# What a nanobody needs on the F48/Y49 strand and C-terminal helix of a GIY-YIG protein

The surface covered here is a greasy patch with a polar, charged rim. Strand residues F9, F16, F48, Y49 and F51 supply most of the flat, nonpolar area, and L75, L78 and S79 line the neighbouring helical stretch. K72 and D14 add opposite charges. The target is a GIY-YIG nuclease family protein from Dyadobacter sp. CY326, possibly one domain of it; proteins with this fold typically cut DNA.

Target sequence: MSFVVYILFSDSLDKFYVGQTQNLDSRLRMHNGRRVNITAKGVPWKLFYTFECSDCSTAMQLESKLKKRGIKRHLQDLSLQ

The binder is a nanobody, numbered sequentially along the chain rather than by an antibody scheme.

Starting design: DVQLVESGGGLVQPGGSLRLSCAASGDYSKFPFMGWYRQAPGKQRELVATINFQGFGLYADSVKGRFTISRDNAKNTVYLQMNSLRPEDTAVYYCNAARLRVDGGGLNYWGQGTLVTVSS

Predicted structure:
Amino acid sequence: MSFVVYILFSDSLDKFYVGQTQNLDSRLRMHNGRRVNITAKGVPWKLFYTFECSDCSTAMQLESKLKKRGIKRHLQDLSLQ
Amino acid sequence: DVQLVESGGGLVQPGGSLRLSCAASGDYSKFPFMGWYRQAPGKQRELVATINFQGFGLYADSVKGRFTISRDNAKNTVYLQMNSLRPEDTAVYYCNAARLRVDGGGLNYWGQGTLVTVSS
């Protein structure tokens, strides 16, 4: 079983969106078809990065961390390691 | 393993331009991000720009609109076009190749750095 944590970016909102799915292509089409309320105003969304996770728990923990910290801050933190 | 070789730094007047290049060798398929960080004396290293494998660039607010990152995947090379340079852009610029891991950590490789000095 495979889970994908994905990071999207909206140029118009200048914002990232983090989510997870078992079917990235289908989910991205839903976002960009304005079928997802929280992201509808930011269409189009570009795929920035993905993580393949082997289990749901790992995917949920990663998704939560990225949402709380923010993508730019996460990258900056890792650069100082 | 990965090796990164920077070039293109130098001395330039305010308002001028420079183009940095960074060639990567080694395990190329494992570099979803390539980009540039900079470090001025007495400051922490900071993100300037990074570009993912699909060509989507992410920029620090301080350089947005002035710098452009691009990537040639066939040559394993990332470029940073720096326009409208200001004295505050003076720093050592480090090439970076990175991947983010599912455990929330990351794998980073760094070049030796190239000095950019913006001074009249």

In the starting model, the binder's CDR2 covers the target's F9, F16 and F48, its CDR3 lies over Y49, F51 and L75, and framework residues such as Y37 and R45 meet the end of the helix. The structures are predicted, and every effect on binding described below also comes from a prediction model, not a laboratory test. Whether any of these designs really binds is unknown.

Each step changes the template, meaning the best design so far.

## CDR2 over F9, F16 and F48

The first step combined L58R in CDR2 with L100W in CDR3. L58 had rested against the target's F16, F48 and K72. L100 had made a backbone hydrogen bond to Y49 and nonpolar contact with Y49, F51 and L75. The double mutant was much less likely to bind, by the model, so the template stayed as it was. The model did not settle on a placement, so there are no new contacts to read. One plausible factor is that R58 would put a positive charge near the target's K72, but the pair cannot be separated.

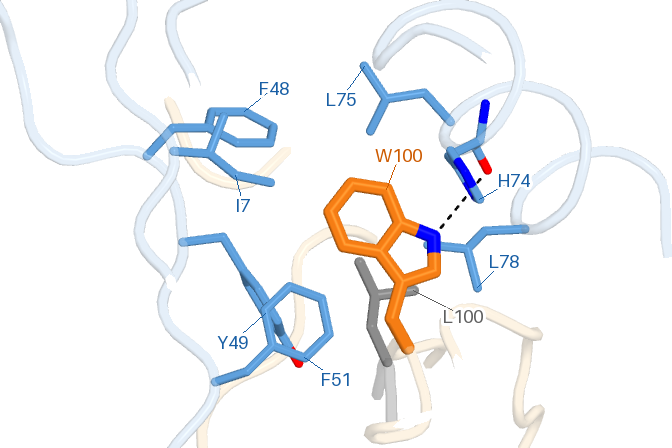
Close-up of L100W near target residues F48, Y49, F51, H74 and L75, with the old side chain in gray, the new one in orange and the target in blue. In every panel, a dashed line is a polar contact in that particular model; some don't hold up in repeat predictions, and the text doesn't count them.

The next step was F56I, also in CDR2, where the phenylalanine had covered the target's F9 and F48. This mutation was predicted to bind much better and became the new template. I56 kept both contacts and added K46, while the binder's N52 now also rested against F48. A compact nonpolar side chain probably fits this spot better than a wide aromatic ring.

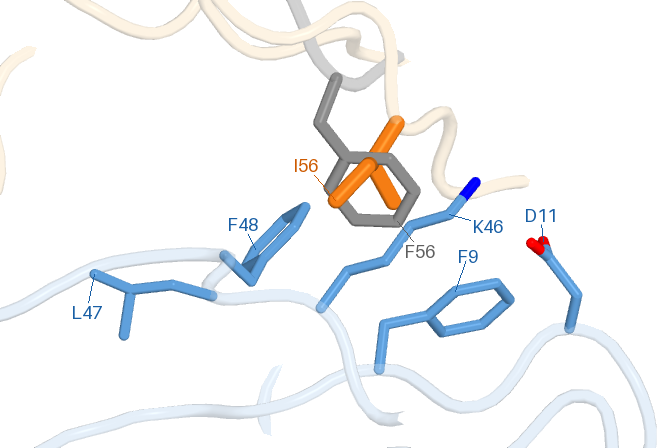
Close-up of F56I beside target residues F9, K46 and F48.

L58F and G104Y were then tried together. L58 was touching the target's F16 and K72, and G104, in CDR3, lay only lightly against K65, H74 and L78. Predicted affinity decreased sharply, and the template was kept. Again the model gave no trustworthy placement. Both mutations add an aromatic ring, so excess bulk is a reasonable suspicion, though not one that can be pinned on either residue.

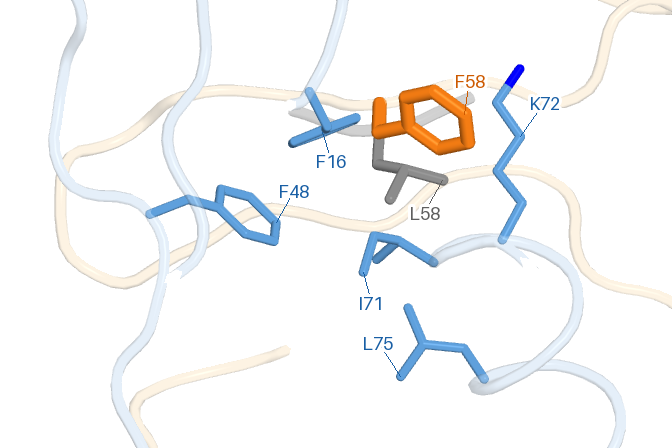
Close-up of L58F, laid onto the earlier design's pose, with target residues F16, F48, I71, K72 and L75.

The following step paired I56L with R99I. I56 sat on the target's F9, K46 and F48, while R99 in CDR3 made only slight contact with Y49. Together they were expected to hurt binding, so I56 and R99 stayed. L56 touched the same three residues and I99 was as marginal as the arginine had been. The contacts do not explain the loss.

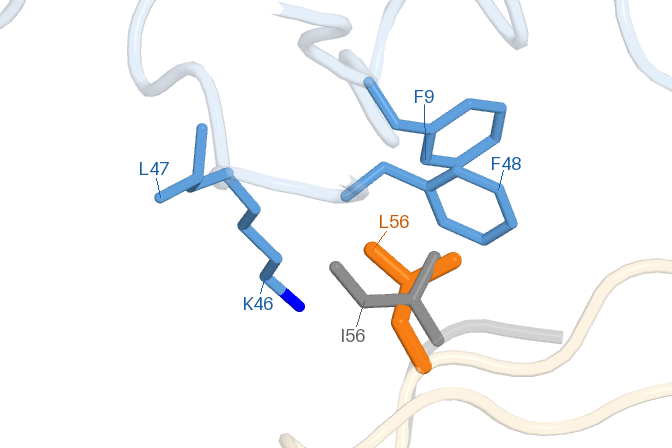
Close-up of I56L against target residues F9, K46, L47 and F48.

## CDR3 along F51 and the helix

R101V replaced a CDR3 arginine that only grazed the target's F51. Predicted affinity was essentially unchanged, and the template was not replaced. V101 grazed F51 in the same way. With so little contact before or after, this position probably asks little of its side chain.

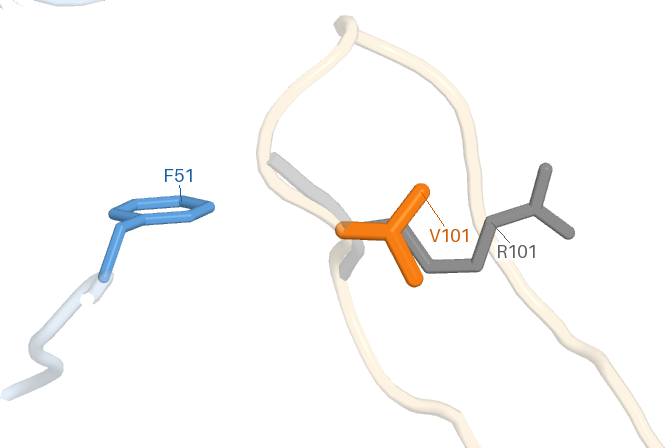
Close-up of R101V near target residue F51.

Next came P32N in CDR1 with G106R in CDR3. P32 lay against the target's Y49, and G106 made slight contact with L78. The pair was less likely to bind, by the model, and was not carried forward. That is surprising on contacts alone: N32 added a hydrogen bond to Y49 while keeping its contact there, and R106 reached D77, L78 and Q81. Nearby, F33 gained contact with L75, and R45 changed how it held S79. The listed contacts do not account for the drop, and more of them did not mean a better prediction.

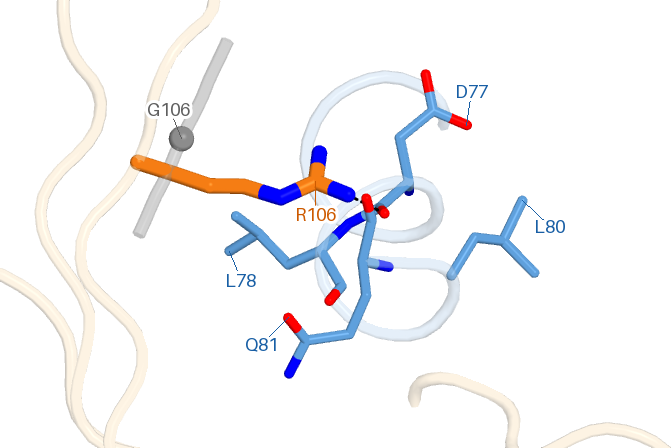
Close-up of G106R beside target residues D77, L78, L80 and Q81.

L100G tested the central CDR3 leucine alone. In the template, L100 made its backbone hydrogen bond to the target's Y49 and covered Y49, F51, H74 and L75. The modelled interaction became much weaker, and L100 was retained. G100 lost the hydrogen bond and kept only faint contact with Y49, F51 and L78; a new backbone hydrogen bond from G106 to Q81 did not make up for it. The likely cause is the loss of a nonpolar side chain over a nonpolar patch.

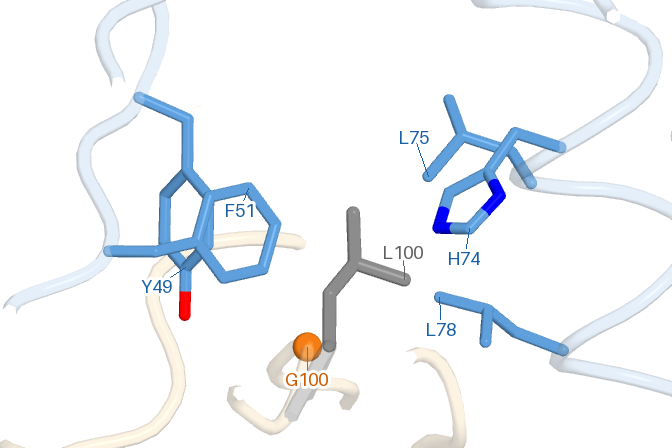
Close-up of L100G among target residues Y49, F51, H74, L75 and L78.

G104I placed a branched nonpolar side chain where glycine had made light contact with the target's K65, H74 and L78. It was predicted to bind worse, and the glycine stayed. I104 did settle against H74, F33 gained contact with L75, and R45 again rearranged around S79. The added bulk may cost more than the contact with H74 brings, but the contacts do not prove it.

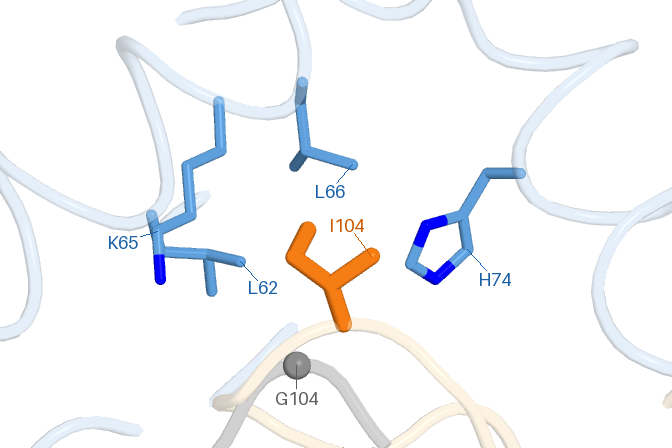
Close-up of G104I near target residues L62, K65, L66 and H74.

## CDR2 beside K46, L47 and F48

I56V trimmed the CDR2 isoleucine that covered the target's F9, K46 and F48. Predicted affinity decreased, so I56 remained. V56 still met all three residues. Valine is slightly smaller, so it probably buries a little less nonpolar surface, a difference that a list of contacts would not show.

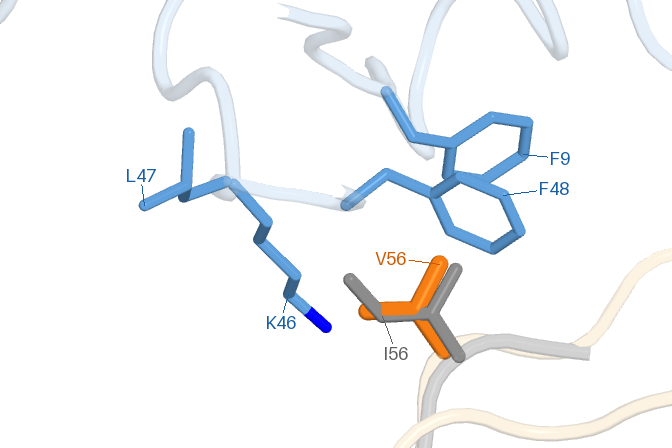
Close-up of I56V against target residues F9, K46, L47 and F48.

Q54D changed a CDR2 residue that only brushed the target's L47 and F48. The mutation was expected to help, and it became the new template. D54 touched even less, with just a slight contact to L47, so direct contact does not explain the gain. The target carries more positive than negative side chains, so a general charge attraction is possible, but the model shows no specific partner.

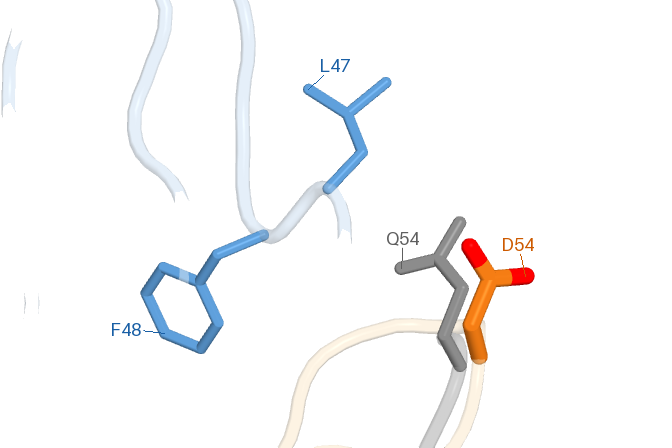
Close-up of Q54D near target residues L47 and F48.

G106V returned to the CDR3 glycine that lightly met the target's L78. Binding was predicted to be much worse, and G106 was kept. V106 lay more firmly against L78, yet that nonpolar contact did not help. A side chain of any size may be awkward here, which would also fit the poorer result when G106R was paired with P32N.

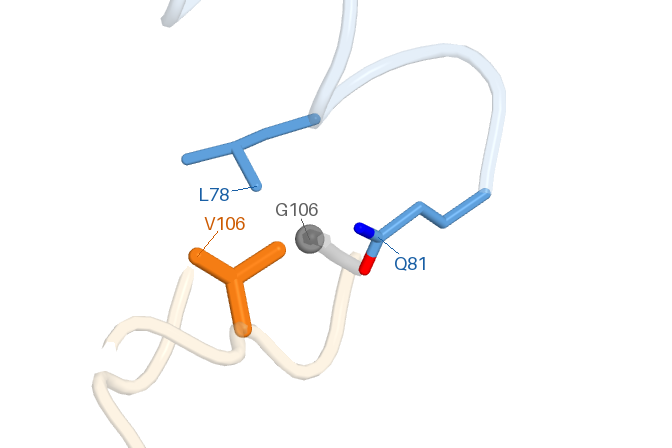
Close-up of G106V beside target residues L78 and Q81.

N52R altered a CDR2 asparagine whose side chain hydrogen-bonded to the backbone of the target's F48 and also rested on that residue. The mutant was far less likely to bind, by the model, so N52 stayed in the template. R52 kept both interactions, while V102 in CDR3 lost its contact with C53. The longer, charged arginine may be harder to accommodate, although its own contacts look intact.

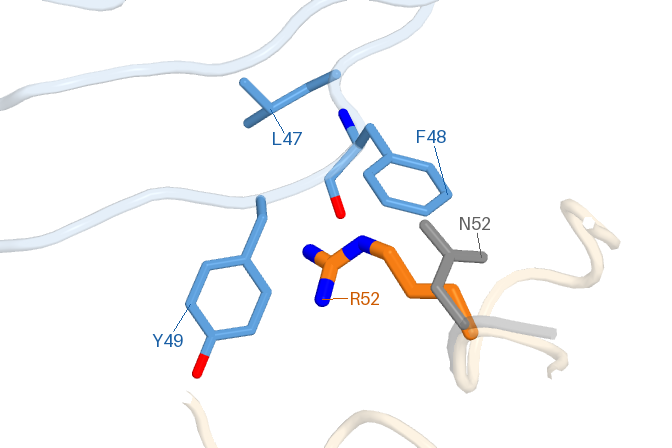
Close-up of N52R near target residues L47, F48 and Y49.

I56W put a large aromatic ring in place of the isoleucine over the target's F9, K46 and F48. The modelled interaction weakened greatly, and the template did not change. W56 touched the same three residues, and G104 gained a backbone hydrogen bond to H74. However, N52 lost its contact with F48 and L58 lost I71. The wide ring is probably too large to sit here without disturbing its neighbours.

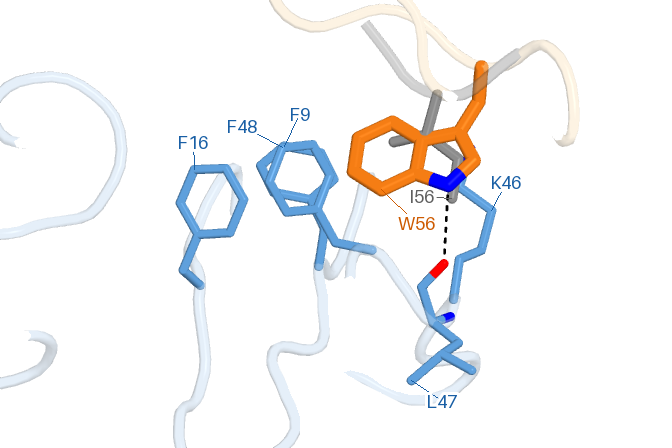
Close-up of I56W among target residues F9, F16, K46, L47 and F48.

## The centre at Y49, F51 and L75

F33Y added one hydroxyl to a CDR1 ring that lay on the target's F48 and Y49. It was expected to hurt binding badly, and F33 was kept. Y33 held Y49 but lost F48. P32 also lost Y49, and L100 lost L75. N52 gained a hydrogen bond to the backbone of L47, and K64 moved out of an unfavourable closeness to K72, but neither offset the rest. A polar group probably suits this greasy spot poorly.

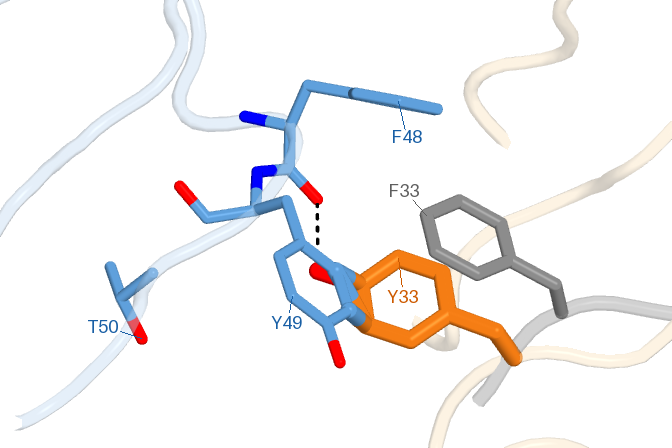
Close-up of F33Y near target residues F48, Y49 and T50.

V102P changed a CDR3 valine that rested on the target's F51 and C53. Predicted affinity fell, and the valine remained. P102 spread thin, glancing contacts over F51, E52, C53, T58 and L62. Trading firm nonpolar contact for faint contact is the likely reason.

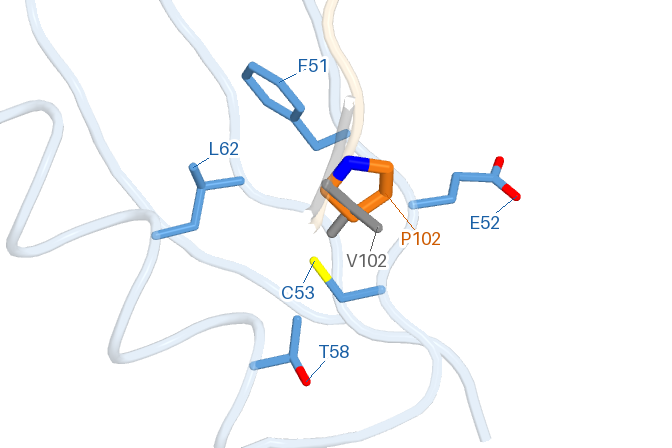
Close-up of V102P near target residues F51, E52, C53, T58 and L62.

L100M swapped one nonpolar side chain for another over the target's Y49, F51, H74 and L75. The model saw no real difference, so L100 stayed. M100 preserved the backbone hydrogen bond to Y49 and all the nonpolar contacts, and added L78, while L58 lost F48. Similar size and greasiness probably explain the tie.

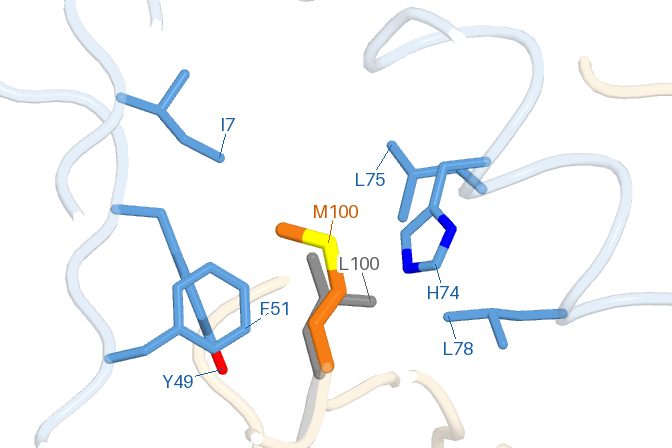
Close-up of L100M among target residues I7, Y49, F51, H74, L75 and L78.

T50L and I56G were made together in CDR2. T50 had only slight contact with the target's L75, whereas I56 covered F9, K46 and F48. The double mutant was predicted to bind much worse and was dropped. No reliable placement emerged. Removing the whole side chain at position 56 would give up nonpolar contact, but T50L may share the blame.

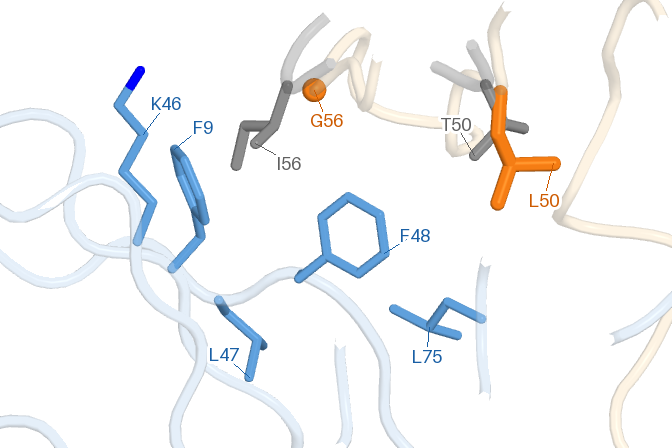
Close-up of I56G and T50L near target residues F9, K46, L47, F48 and L75.

L58F was next tested without a partner. L58 touched the target's F16, F48, I71 and K72. By the model, the mutant was less likely to bind, and leucine was retained. F58 lost I71 but gained F9 and L75, so it did not lack contact. Meanwhile the binder's D61 came close to the target's D14, and repulsion between those two negative charges may be part of the cost.

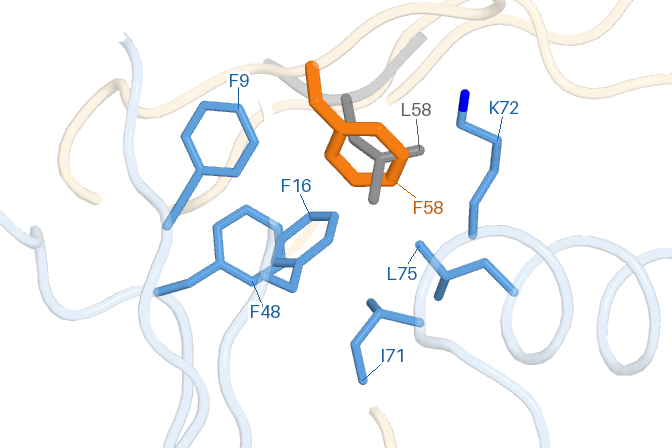
Close-up of L58F among target residues F9, F16, F48, I71, K72 and L75.

L100P was then combined with D103G, both in CDR3. L100 held the target's Y49, F51, H74 and L75, while D103 had no lasting contact with the target. The pair was predicted to bind better and became the template. P100 kept the backbone hydrogen bond to Y49 and the contacts with Y49, F51 and L75, exchanging H74 for L78. Y37 gained Q76, L80 and a hydrogen bond to S79, while R45 lost its hydrogen bonds to Q76 and S79. Proline is still nonpolar, which suits this patch, but the gain cannot be assigned to either mutation.

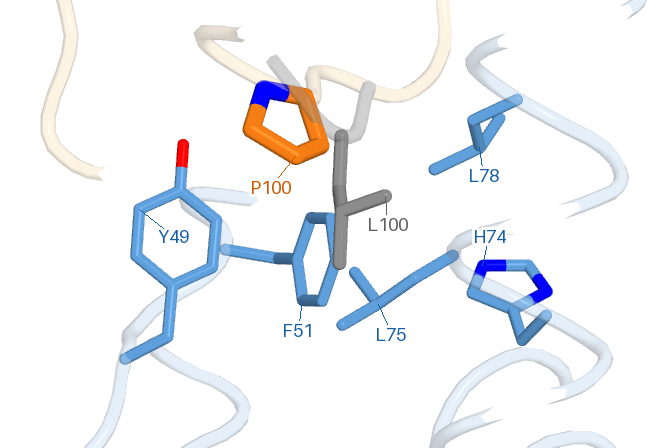
Close-up of L100P among target residues Y49, F51, H74, L75 and L78.

## The final interface

That was the last step, and its double mutant is the best design overall. It differs from the start by F56I + Q54D + L100P + D103G, and is predicted to bind much better than the starting design.

Final design: DVQLVESGGGLVQPGGSLRLSCAASGDYSKFPFMGWYRQAPGKQRELVATINFDGIGLYADSVKGRFTISRDNAKNTVYLQMNSLRPEDTAVYYCNAARPRVGGGGLNYWGQGTLVTVSS

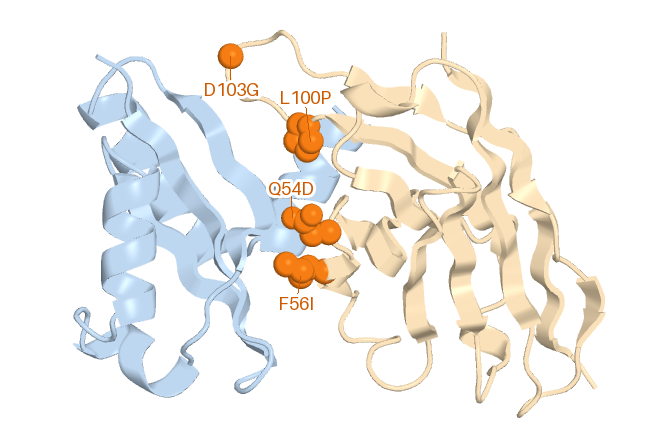
The whole final complex, with the target in pale blue, the binder in pale orange and the side chains that differ from the start shown as orange spheres.

## What this target wants from a binder

The predictions favor a nonpolar core with carefully limited bulk. Position 56, over the target's F9, K46 and F48, does best with isoleucine: phenylalanine, valine and tryptophan all scored lower on their own, and leucine and glycine did so alongside other mutations. Position 58, over F16, F48, I71 and K72, favors leucine over phenylalanine; arginine also fared badly, but only as part of a pair.

Position 100 needs a nonpolar side chain over Y49, F51 and L75. Leucine and methionine were equivalent and glycine was much worse, while proline looks promising, though it was tested only with D103G. Position 33 favors a plain phenylalanine over tyrosine, and position 102 favors valine over proline.

Polar groups are favored where they have a defined job. N52 holds the backbone of F48, and K64 forms a salt bridge with D14. Aspartate at 54 is also favored, for reasons the contacts leave open, while position 101 seems indifferent to the one change tried.

The main things to avoid, by these predictions, are side chains at the CDR3 glycines 104 and 106, oversized rings in CDR2, and the assumption that more contacts mean tighter binding. Several mutations kept or added contacts and were still predicted to bind worse.